An arginine stands on a helix of the target, a uracil-DNA glycosylase-like domain-containing protein, offering a charged tip on a long hydrocarbon stem. Beside it lies a patch of nonpolar side chains, and beyond that a short strand flanked by loops.

Target sequence: MLRGFPPVAAADTHTLILGSFPGEASLAATQYYAHPRNQFWRLLGAVLDEPLAELAYDERLRRVLAHGIGVWDVLAACTREGSLDAAIRNASPNDFASLRAHAPKLAKVCFNGKTAGRFAPVIGAAGYATLVLPSSSPANAMLSFDQKLRLWRDILT

Starting minibinder: MLEKVESLLEQLKKTDDRDEQEKIFEQLLAIMMASPKEEGKKFGKMIFDVAHKNGLGFLITDDDDN

Predicted starting complex, target first:
């Protein structure tokens, strides 16, 4: 049984970015988006005008939180062979209702990729604005970095 | 909720319409997410097992995870 990470959020967090579940490199490092070819930190850095990919991980989290941005995943636990979302089995969801107490100002939830994006209707029905983003995963070669970035800039809107 | 999940899973297996498959899958995920932890874990197993076994992997995603 694989287990994901706790949410990175604070009382002033207004926007949360949700992935599906951490990949193998991220689980091994105990860090969100640790695979060296994952574009998450480069994309979010460009959106926030912060050099996130060049910073130590704990400083990335501090900078992201200072901008009112949180990070989490839709799944709390699963079994999986490899890192592919299509291989996910025995999935358990995270308790999103509990976020209201930790981040009472949360108003918008962005979804990093299609698997996480399947949860946009239920999150939207709970009263949050929702945005499904093109995946930052290296497997998403359909869009260039700049094409992804144009869509990722809507995180701030 | 178990009976509703089982009924939706039977409907999911029987429909050939992709839009209807997506609607049913999203209803199943909403039930899973709204359920208490032990039930949510059980429903997650059922939902993802059915999708995998029935060639419905496109409902989960084409992308690698992070």
């Amino acid at each position: 049984m694989l287990r994901g990470f706790p949410p990175v959020a604070a009382a002033d967090t207004h926007t949360l970015i949700l992935g599906s579940f951490p990949g193998e490199a991220s689980l091994a490092a105990t860090q969100y988006y640790a695979h060296p070819r994952n574009q998450f930190w480069r994309l979010l850095g460009a959106v926030l005008d912060e050099p996130l990919a060049e910073l130590a991980y704990d400083e990335r989290l501090r900078r992201v939180l200072a901008h009112g941005i949180g990070v989490w995943d839709v799944l709390a636990a699963c079994t999986r062979e490899g890192s592919l979302d299509a291989a996910i089995r025995n999935a358990s969801p995270n308790d999103f209702a509990s976020l209201r107490a930790h981040a009472p100002k949360l108003a918008k939830v962005c979804f990093n990729g299609k698997t996480a994006g399947r949860f946009a209707p239920v999150i939207g029905a709970a009263g949050y604005a929702t945005l499904v983003l093109p995946s930052s995963s290296p497997a998403n070669a359909m869009l260039s970095f700049d094409q992804k970035l144009r869509l990722w800039r809507d995180i701030l809107t | 909720m178990l009976e509703k999940v089982e009924s939706l899973l039977e409907q999911l297996k029987k429909t050939d319409d992709r839009d209807e498959q997506e609607k049913i899958f999203e209803q199943l995920l909403a039930i899973m997410m709204a359920s208490p932890k032990e039930e949510g874990k059980k429903f997650g197993k059922m939902i993802f097992d059915v999708a995998h076994k029935n060639g419905l992997g496109f409902l989960i995603t084409d992308d690698d995870d992070n």

Every structure and outcome here is a model's prediction, with no experiment behind it. The binder has 66 residues, so higher numbers always belong to the target, and the few target residues with lower numbers are marked as such.

At the start, the binder's second helix lies against that arginine, Arg118, and the nonpolar patch of Pro93, Phe96, Phe119, Val122 and Ile123. Its third helix meets Ile88 through Ala91, and its tail loop runs past Thr115 toward Ser137. Each mutant is made from and compared with the reference, the best design so far.

The predicted consequence of A30Y is weakened binding. Ala30, on the second helix, rests against Val122, and with tyrosine there the model cannot place the binder with confidence. A plausible reading is that a space suited to a methyl group cannot take an aromatic ring. The starting design remains the reference.

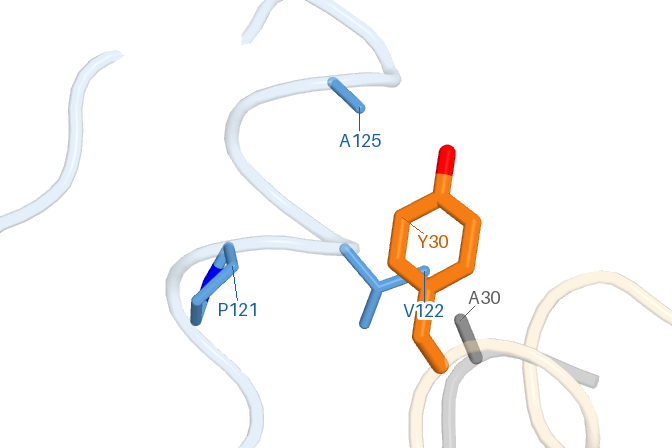
A30Y beside target Pro121, Val122 and Ala125, with the old side chain in gray, the new one in orange and target residues in blue. These views use one predicted model apiece and draw its polar contacts as dashes; a bond that most other predictions lack is treated as absent in the text.

At first look, E26T seems neutral for predicted binding. Glu26, also on the second helix, gives up its salt bridge to Arg118, and threonine leans on Pro121 instead. Binder Glu22, Lys45 and Thr61 lose some packing too. The new contact may offset these losses, which suggests that this salt bridge is replaceable. The mutation is not kept.

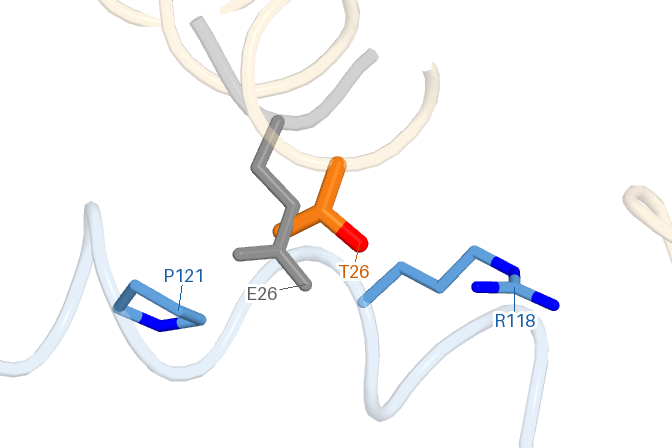
E26T with target Arg118 and Pro121.

Introduce M32S and what you get is a steep decline in predicted binding. Met32 reaches from the second helix to Pro93 and Phe119, whereas the serine mutant has no reliable docked position. Serine is short and polar, so it probably leaves both rings without their nonpolar partner.

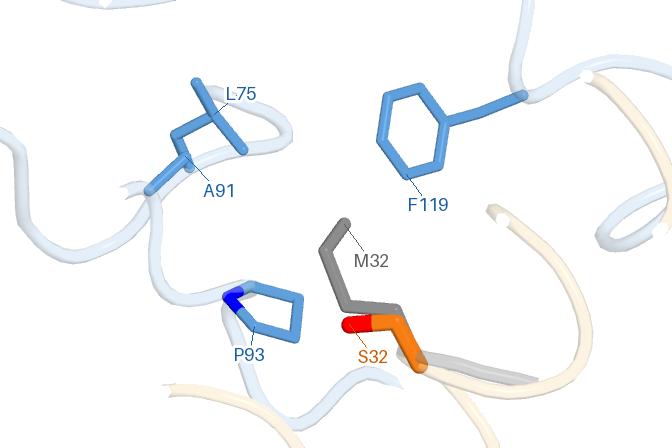
M32S laid onto the reference pose, with target Leu75, Ala91, Pro93 and Phe119.

For D49A+F58L, the model returns impaired binding. Asp49, on the third helix, has no stable target contact in the reference, and Phe58, in the tail, makes a backbone hydrogen bond to Arg118. The mutant's placement is uncertain. Leucine could make the same backbone bond, so the contacts do not explain the loss, and neither mutation can be singled out.

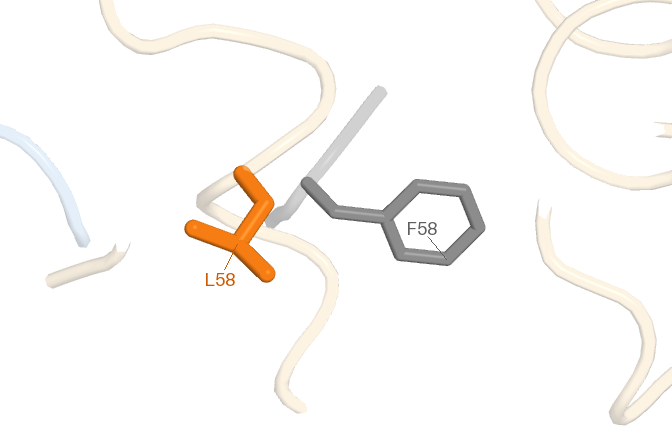
F58L, with no target residue close enough to be drawn.

The computed change in binding for M33Y+L59E is essentially none. On the second helix, Tyr33 retains methionine's contacts with Phe96, Val122 and Ile123 but loses Phe119. In the tail, Glu59 drops the backbone hydrogen bond that Leu59 makes to Arg118. The binder shifts, breaking the Glu26 salt bridge and bringing Ile60 against Ile88 and Thr115. Gains and losses appear to cancel, and the reference stands.

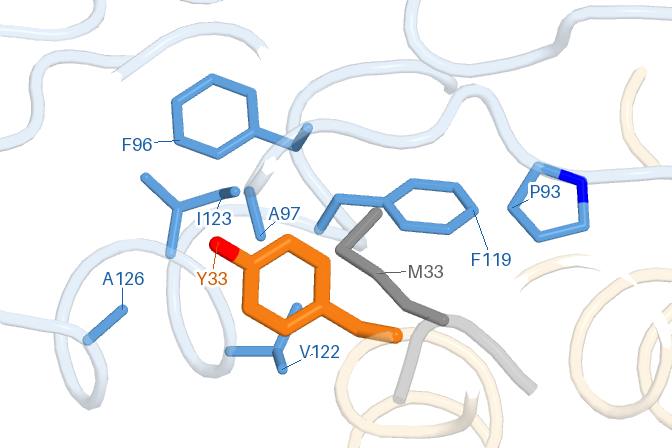
M33Y among target residues including Phe96, Phe119, Val122 and Ile123.

K45D+F48M has the predicted consequence of greatly weakened binding. Both sites are on the third helix, where Lys45 lies against Asn90 and Phe48 covers Ile88 and Ala91. The mutant yields no trustworthy complex. One mutation shortens a side chain and reverses its charge, while the other trades a flat ring for a flexible chain. Either could loosen this helix's hold.

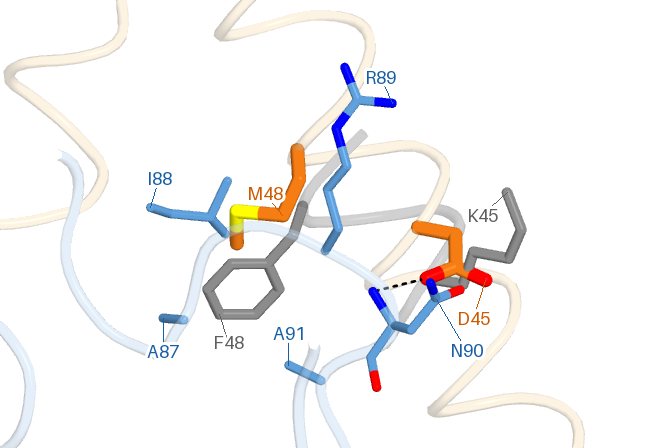
K45D+F48M with target Ala87, Ile88, Arg89, Asn90 and Ala91.

On a quick reading of the prediction, M32H+D62N seems to hurt binding badly. Met32 again surrenders its place against Pro93 and Phe119, while Asp62, in the tail, only grazes Lys114 to begin with. The model finds no convincing fit. Given the serine result, the polar, rigid histidine is the likelier cause, although D62N is not tested alone.

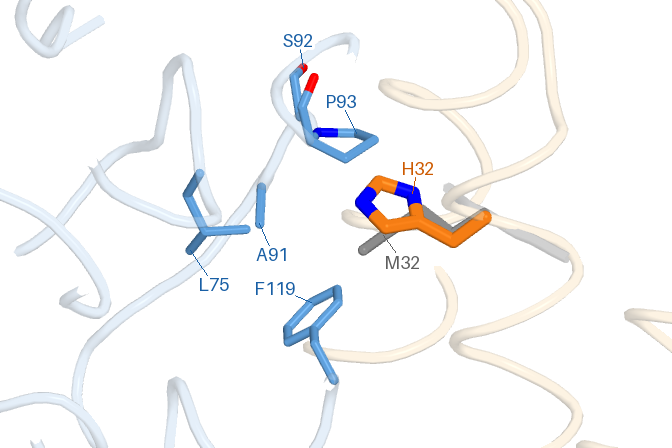
M32H laid onto the reference pose, with target Leu75, Ala91, Ser92, Pro93 and Phe119.

Make F58W+I60V and you get an improvement in predicted binding. The backbone hydrogen bond at position 58 moves from Arg118 to Lys114. Val60 keeps isoleucine's contact with Ala86 and its backbone bond to Thr115, but nestles against Thr115 in place of Asp85. The tail may sit more comfortably this way, though the credit cannot be divided between the mutations. This mutant becomes the reference.

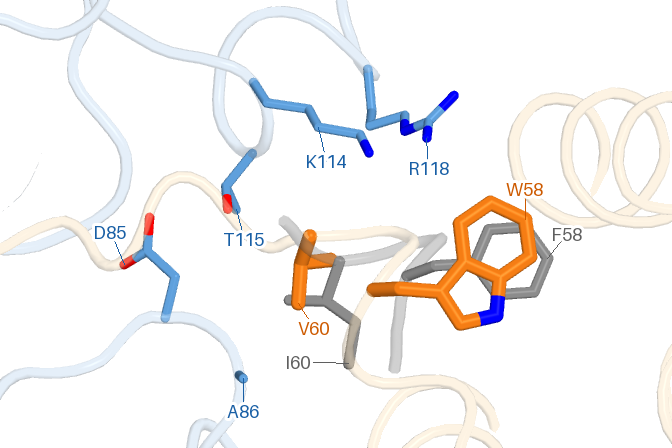
F58W+I60V with target Asp85, Ala86, Lys114, Thr115 and Arg118.

The model's answer for G57K is practically unaltered binding. Gly57, in the tail, only brushes Ala86, and lysine makes fuller contact with it. Farther along, binder Asp65 loses its contacts with the target's His35, Asn38 and Pro138. A gain at one end of the tail may be paid for at the other, and the mutation is left behind.

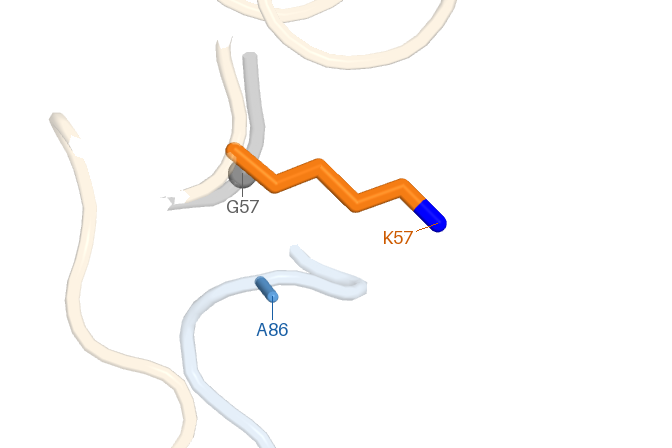
G57K with target Ala86.

For L29F, the computed change in binding is a large decrease. Leu29, on the second helix, fits against Arg118 and Phe119, and with phenylalanine the binder has no dependable placement. Both side chains are hydrophobic, so shape is the probable issue: a broad, rigid ring may not fit where branched leucine does.

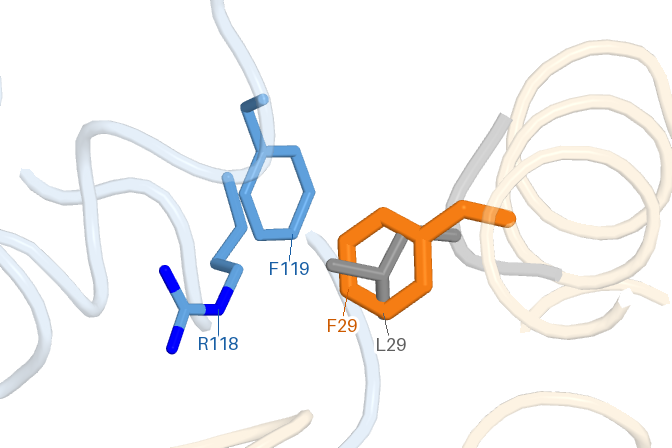
L29F with target Arg118 and Phe119.

The expected consequence of E26D is weaker binding. In the current reference, Glu26 both lies along Arg118 and forms a salt bridge with it. Aspartate, one methylene shorter, keeps the bridge but loses the packing, and a new backbone bond between binder Lys45 and Ala91 does not make up the difference. Taken with E26T, this suggests that nonpolar contact matters more than charge here.

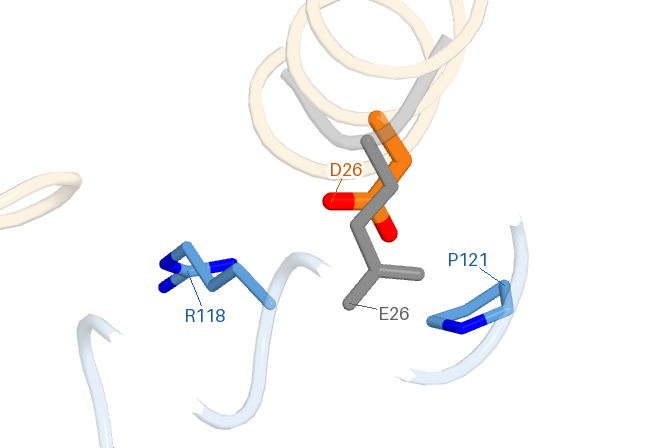
E26D with target Arg118 and Pro121.

At a glance, A34L+H52Y seems to help predicted binding a great deal. Ala34, on the second helix, has no lasting contact, whereas leucine reaches Val122. On the third helix, Tyr52 keeps histidine's contact with Arg89 and adds Ala87. Hydrogen bonds also appear from binder Lys45, Asp62 and Asp63 to Asn90, Ser135 and Thr115, respectively. The larger side chains plausibly extend the interface at both edges, though neither is tested separately. Both join F58W+I60V in the new reference.

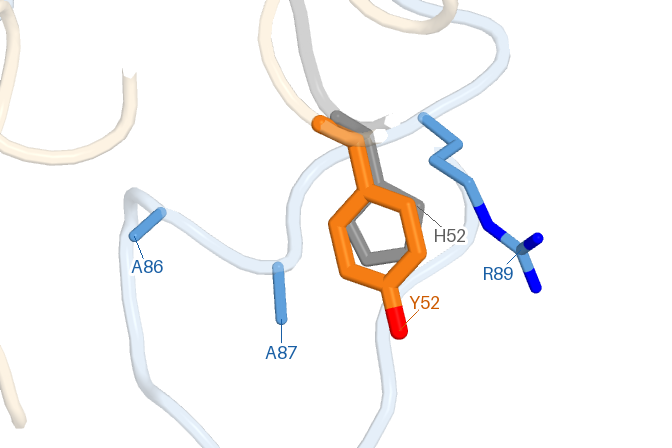
H52Y with target Ala86, Ala87 and Arg89.

Introduce F48W+W58D and the result is a sharp decline in modelled binding. Trp48 keeps the contacts with Ile88 and Ala91, adds Arg89 and hydrogen-bonds to the Ile88 backbone. Asp58 loses the backbone bond to Lys114 and merely skims that residue and Arg118. Meanwhile binder Glu22 and Glu26 lose their packing against Arg118, the Glu26 salt bridge breaks, and binder Arg18 comes close to Arg118, positive charge against positive charge. The disruption there probably outweighs the local gains, whichever mutation causes it.

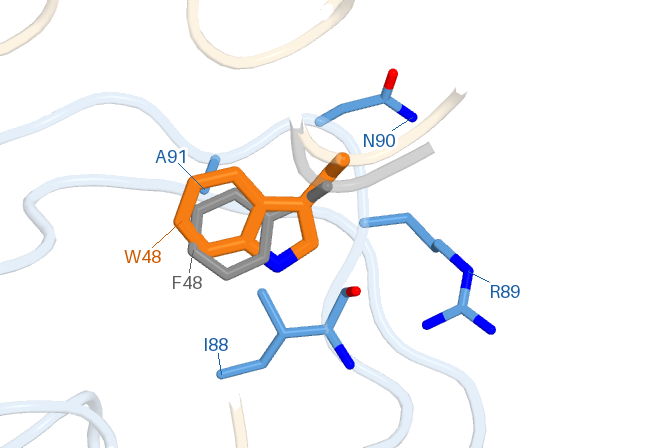
F48W with target Ile88, Arg89, Asn90 and Ala91.

For G44I+L59K, the model reports severely impaired binding. Gly44, on the third helix, sits just within reach of Ala91, and Leu59 makes its backbone bond to Arg118. No well-defined complex emerges for the mutant. Isoleucine may crowd a spot where glycine allows a close approach, or lysine may be repelled by Lys114 and Arg118.

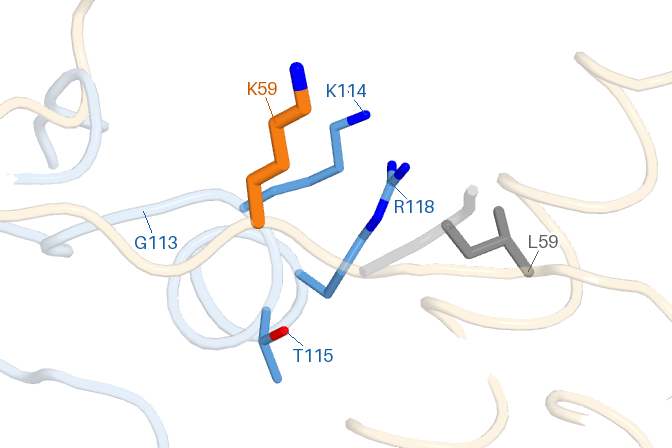
L59K laid onto the reference pose, with target Gly113, Lys114, Thr115 and Arg118.

The predicted change in binding for D49N is negligible. Asp49 has only glancing contact with Arg89 and Asn90, while asparagine hydrogen-bonds to both the backbone and side chain of Asn90. Among other small shifts, binder Lys45 exchanges its own bond to Asn90 for a backbone bond with Ala91. Surface hydrogen bonds compete with water, which may be why rearranging them yields so little. The reference keeps Asp49.

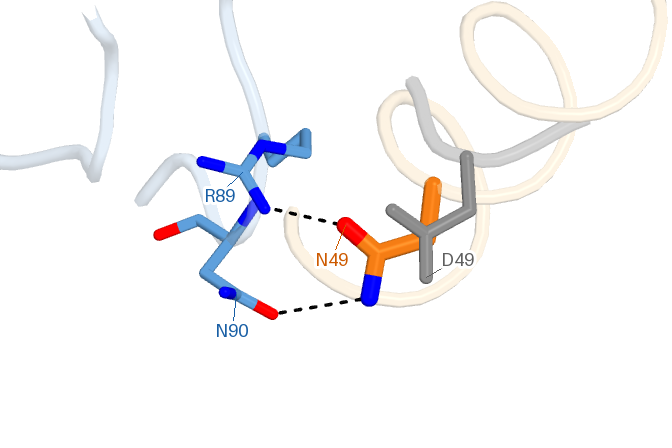
D49N with target Arg89 and Asn90.

The modelled consequence of G40E+N66K is much weaker binding. Gly40, on the third helix, lightly touches Ala91 and Pro93. Asn66, at the tail's tip, hydrogen-bonds with the target's Ser20, Ser26, Tyr33 and Asn38. The model cannot settle on a position for the mutant. Glutamate may force charge and bulk against a nonpolar surface, and lysine may upset the polar network at the tip, but the two effects cannot be separated.

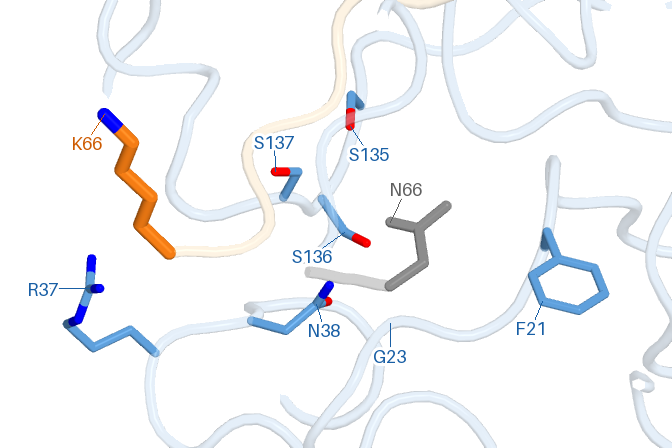
N66K laid onto the reference pose, with target residues including Phe21, Arg37, Asn38 and Ser137.

On first inspection, F25V seems to hurt predicted binding. Phe25, on the second helix, lies against Arg118, while valine makes no sustained contact. Binder Glu22 and Glu26 also lose their packing there, along with the Glu26 salt bridge, and binder Asp62 ends up near the like-charged Asp85. Tyr52 gains a hydrogen bond to the Ala86 backbone, apparently too little to compensate. The Phe25 ring may help hold the arginine where its other partners can reach it.

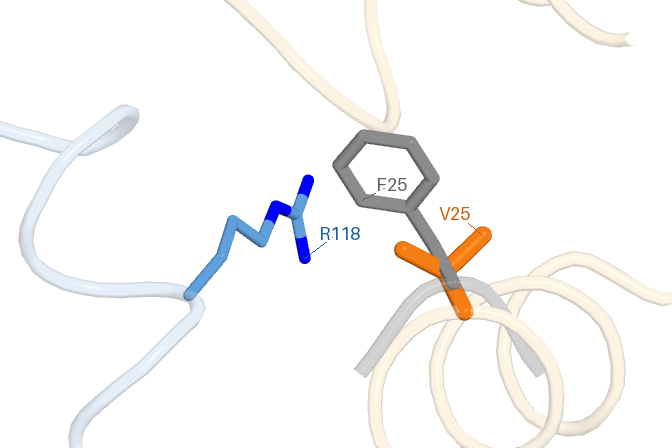
F25V with target Arg118.

Put in E26I and you get an improvement in predicted binding. Isoleucine keeps glutamate's contacts with Arg118 and Pro121 while giving up the salt bridge. Elsewhere, Tyr52 reaches Glu81, Thr61 meets Asp85, Trp58 loses its bond to Lys114, and Val60 leaves Asp85 and Ala86 to pair its backbone with that of Ile88. The shifted tail may contribute, but one reading fits every substitution at position 26. Aspartate offers charge without packing and fares worse, threonine offers some packing and breaks even, and isoleucine offers more hydrocarbon and gains. This mutant becomes the reference.

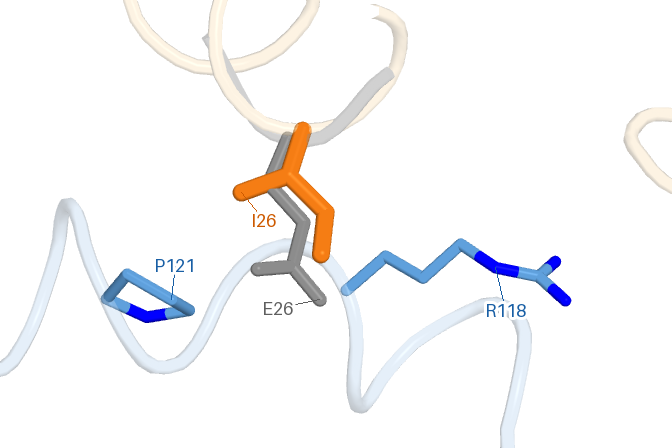
E26I with target Arg118 and Pro121.

The best design overall is therefore E26I+A34L+H52Y+F58W+I60V. It is predicted to bind far better than the starting design, and its interface is modelled with confidence.

Final sequence: MLEKVESLLEQLKKTDDRDEQEKIFIQLLAIMMLSPKEEGKKFGKMIFDVAYKNGLGWLVTDDDDN

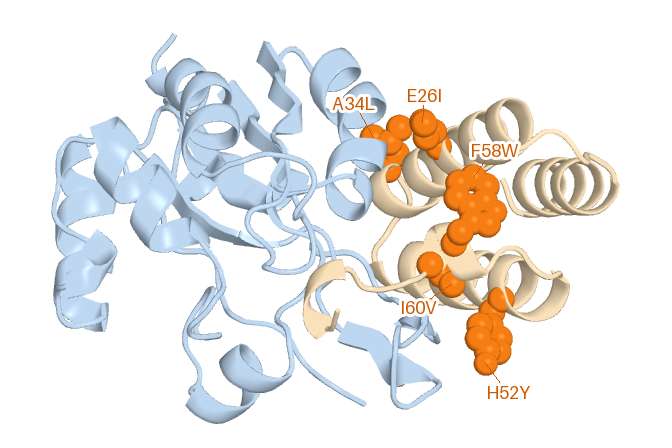
The whole final complex, with the target in pale blue, the binder in pale orange and the side chains that differ from the start as orange spheres.

For this target, the predictions favor surrounding Arg118 with nonpolar side chains: an aromatic ring at binder position 25, isoleucine at 26 and leucine at 29, with Glu22 supplying a salt bridge. Over the patch around Phe119 and Val122, they favor a small residue at 30 and methionine at 32. Position 33 holds a large hydrophobic residue, with tyrosine tolerated in one paired mutant. Along Ala87 to Ala91, the favored arrangement keeps Lys45 and Phe48 and adds Tyr52, whose benefit is seen only together with Leu34 against Val122. The tail attaches largely through backbone hydrogen bonds, and Trp58 and Val60 are likewise supported only as a pair.

The predictions argue against aromatic bulk at 29 or 30, a polar residue at 32, valine at 25 and aspartate at 26. More tentatively, because the evidence comes from double mutants, they favor keeping the glycines at 40 and 44, and avoiding negative charge at 45 or 58 and lysine at 59 or 66.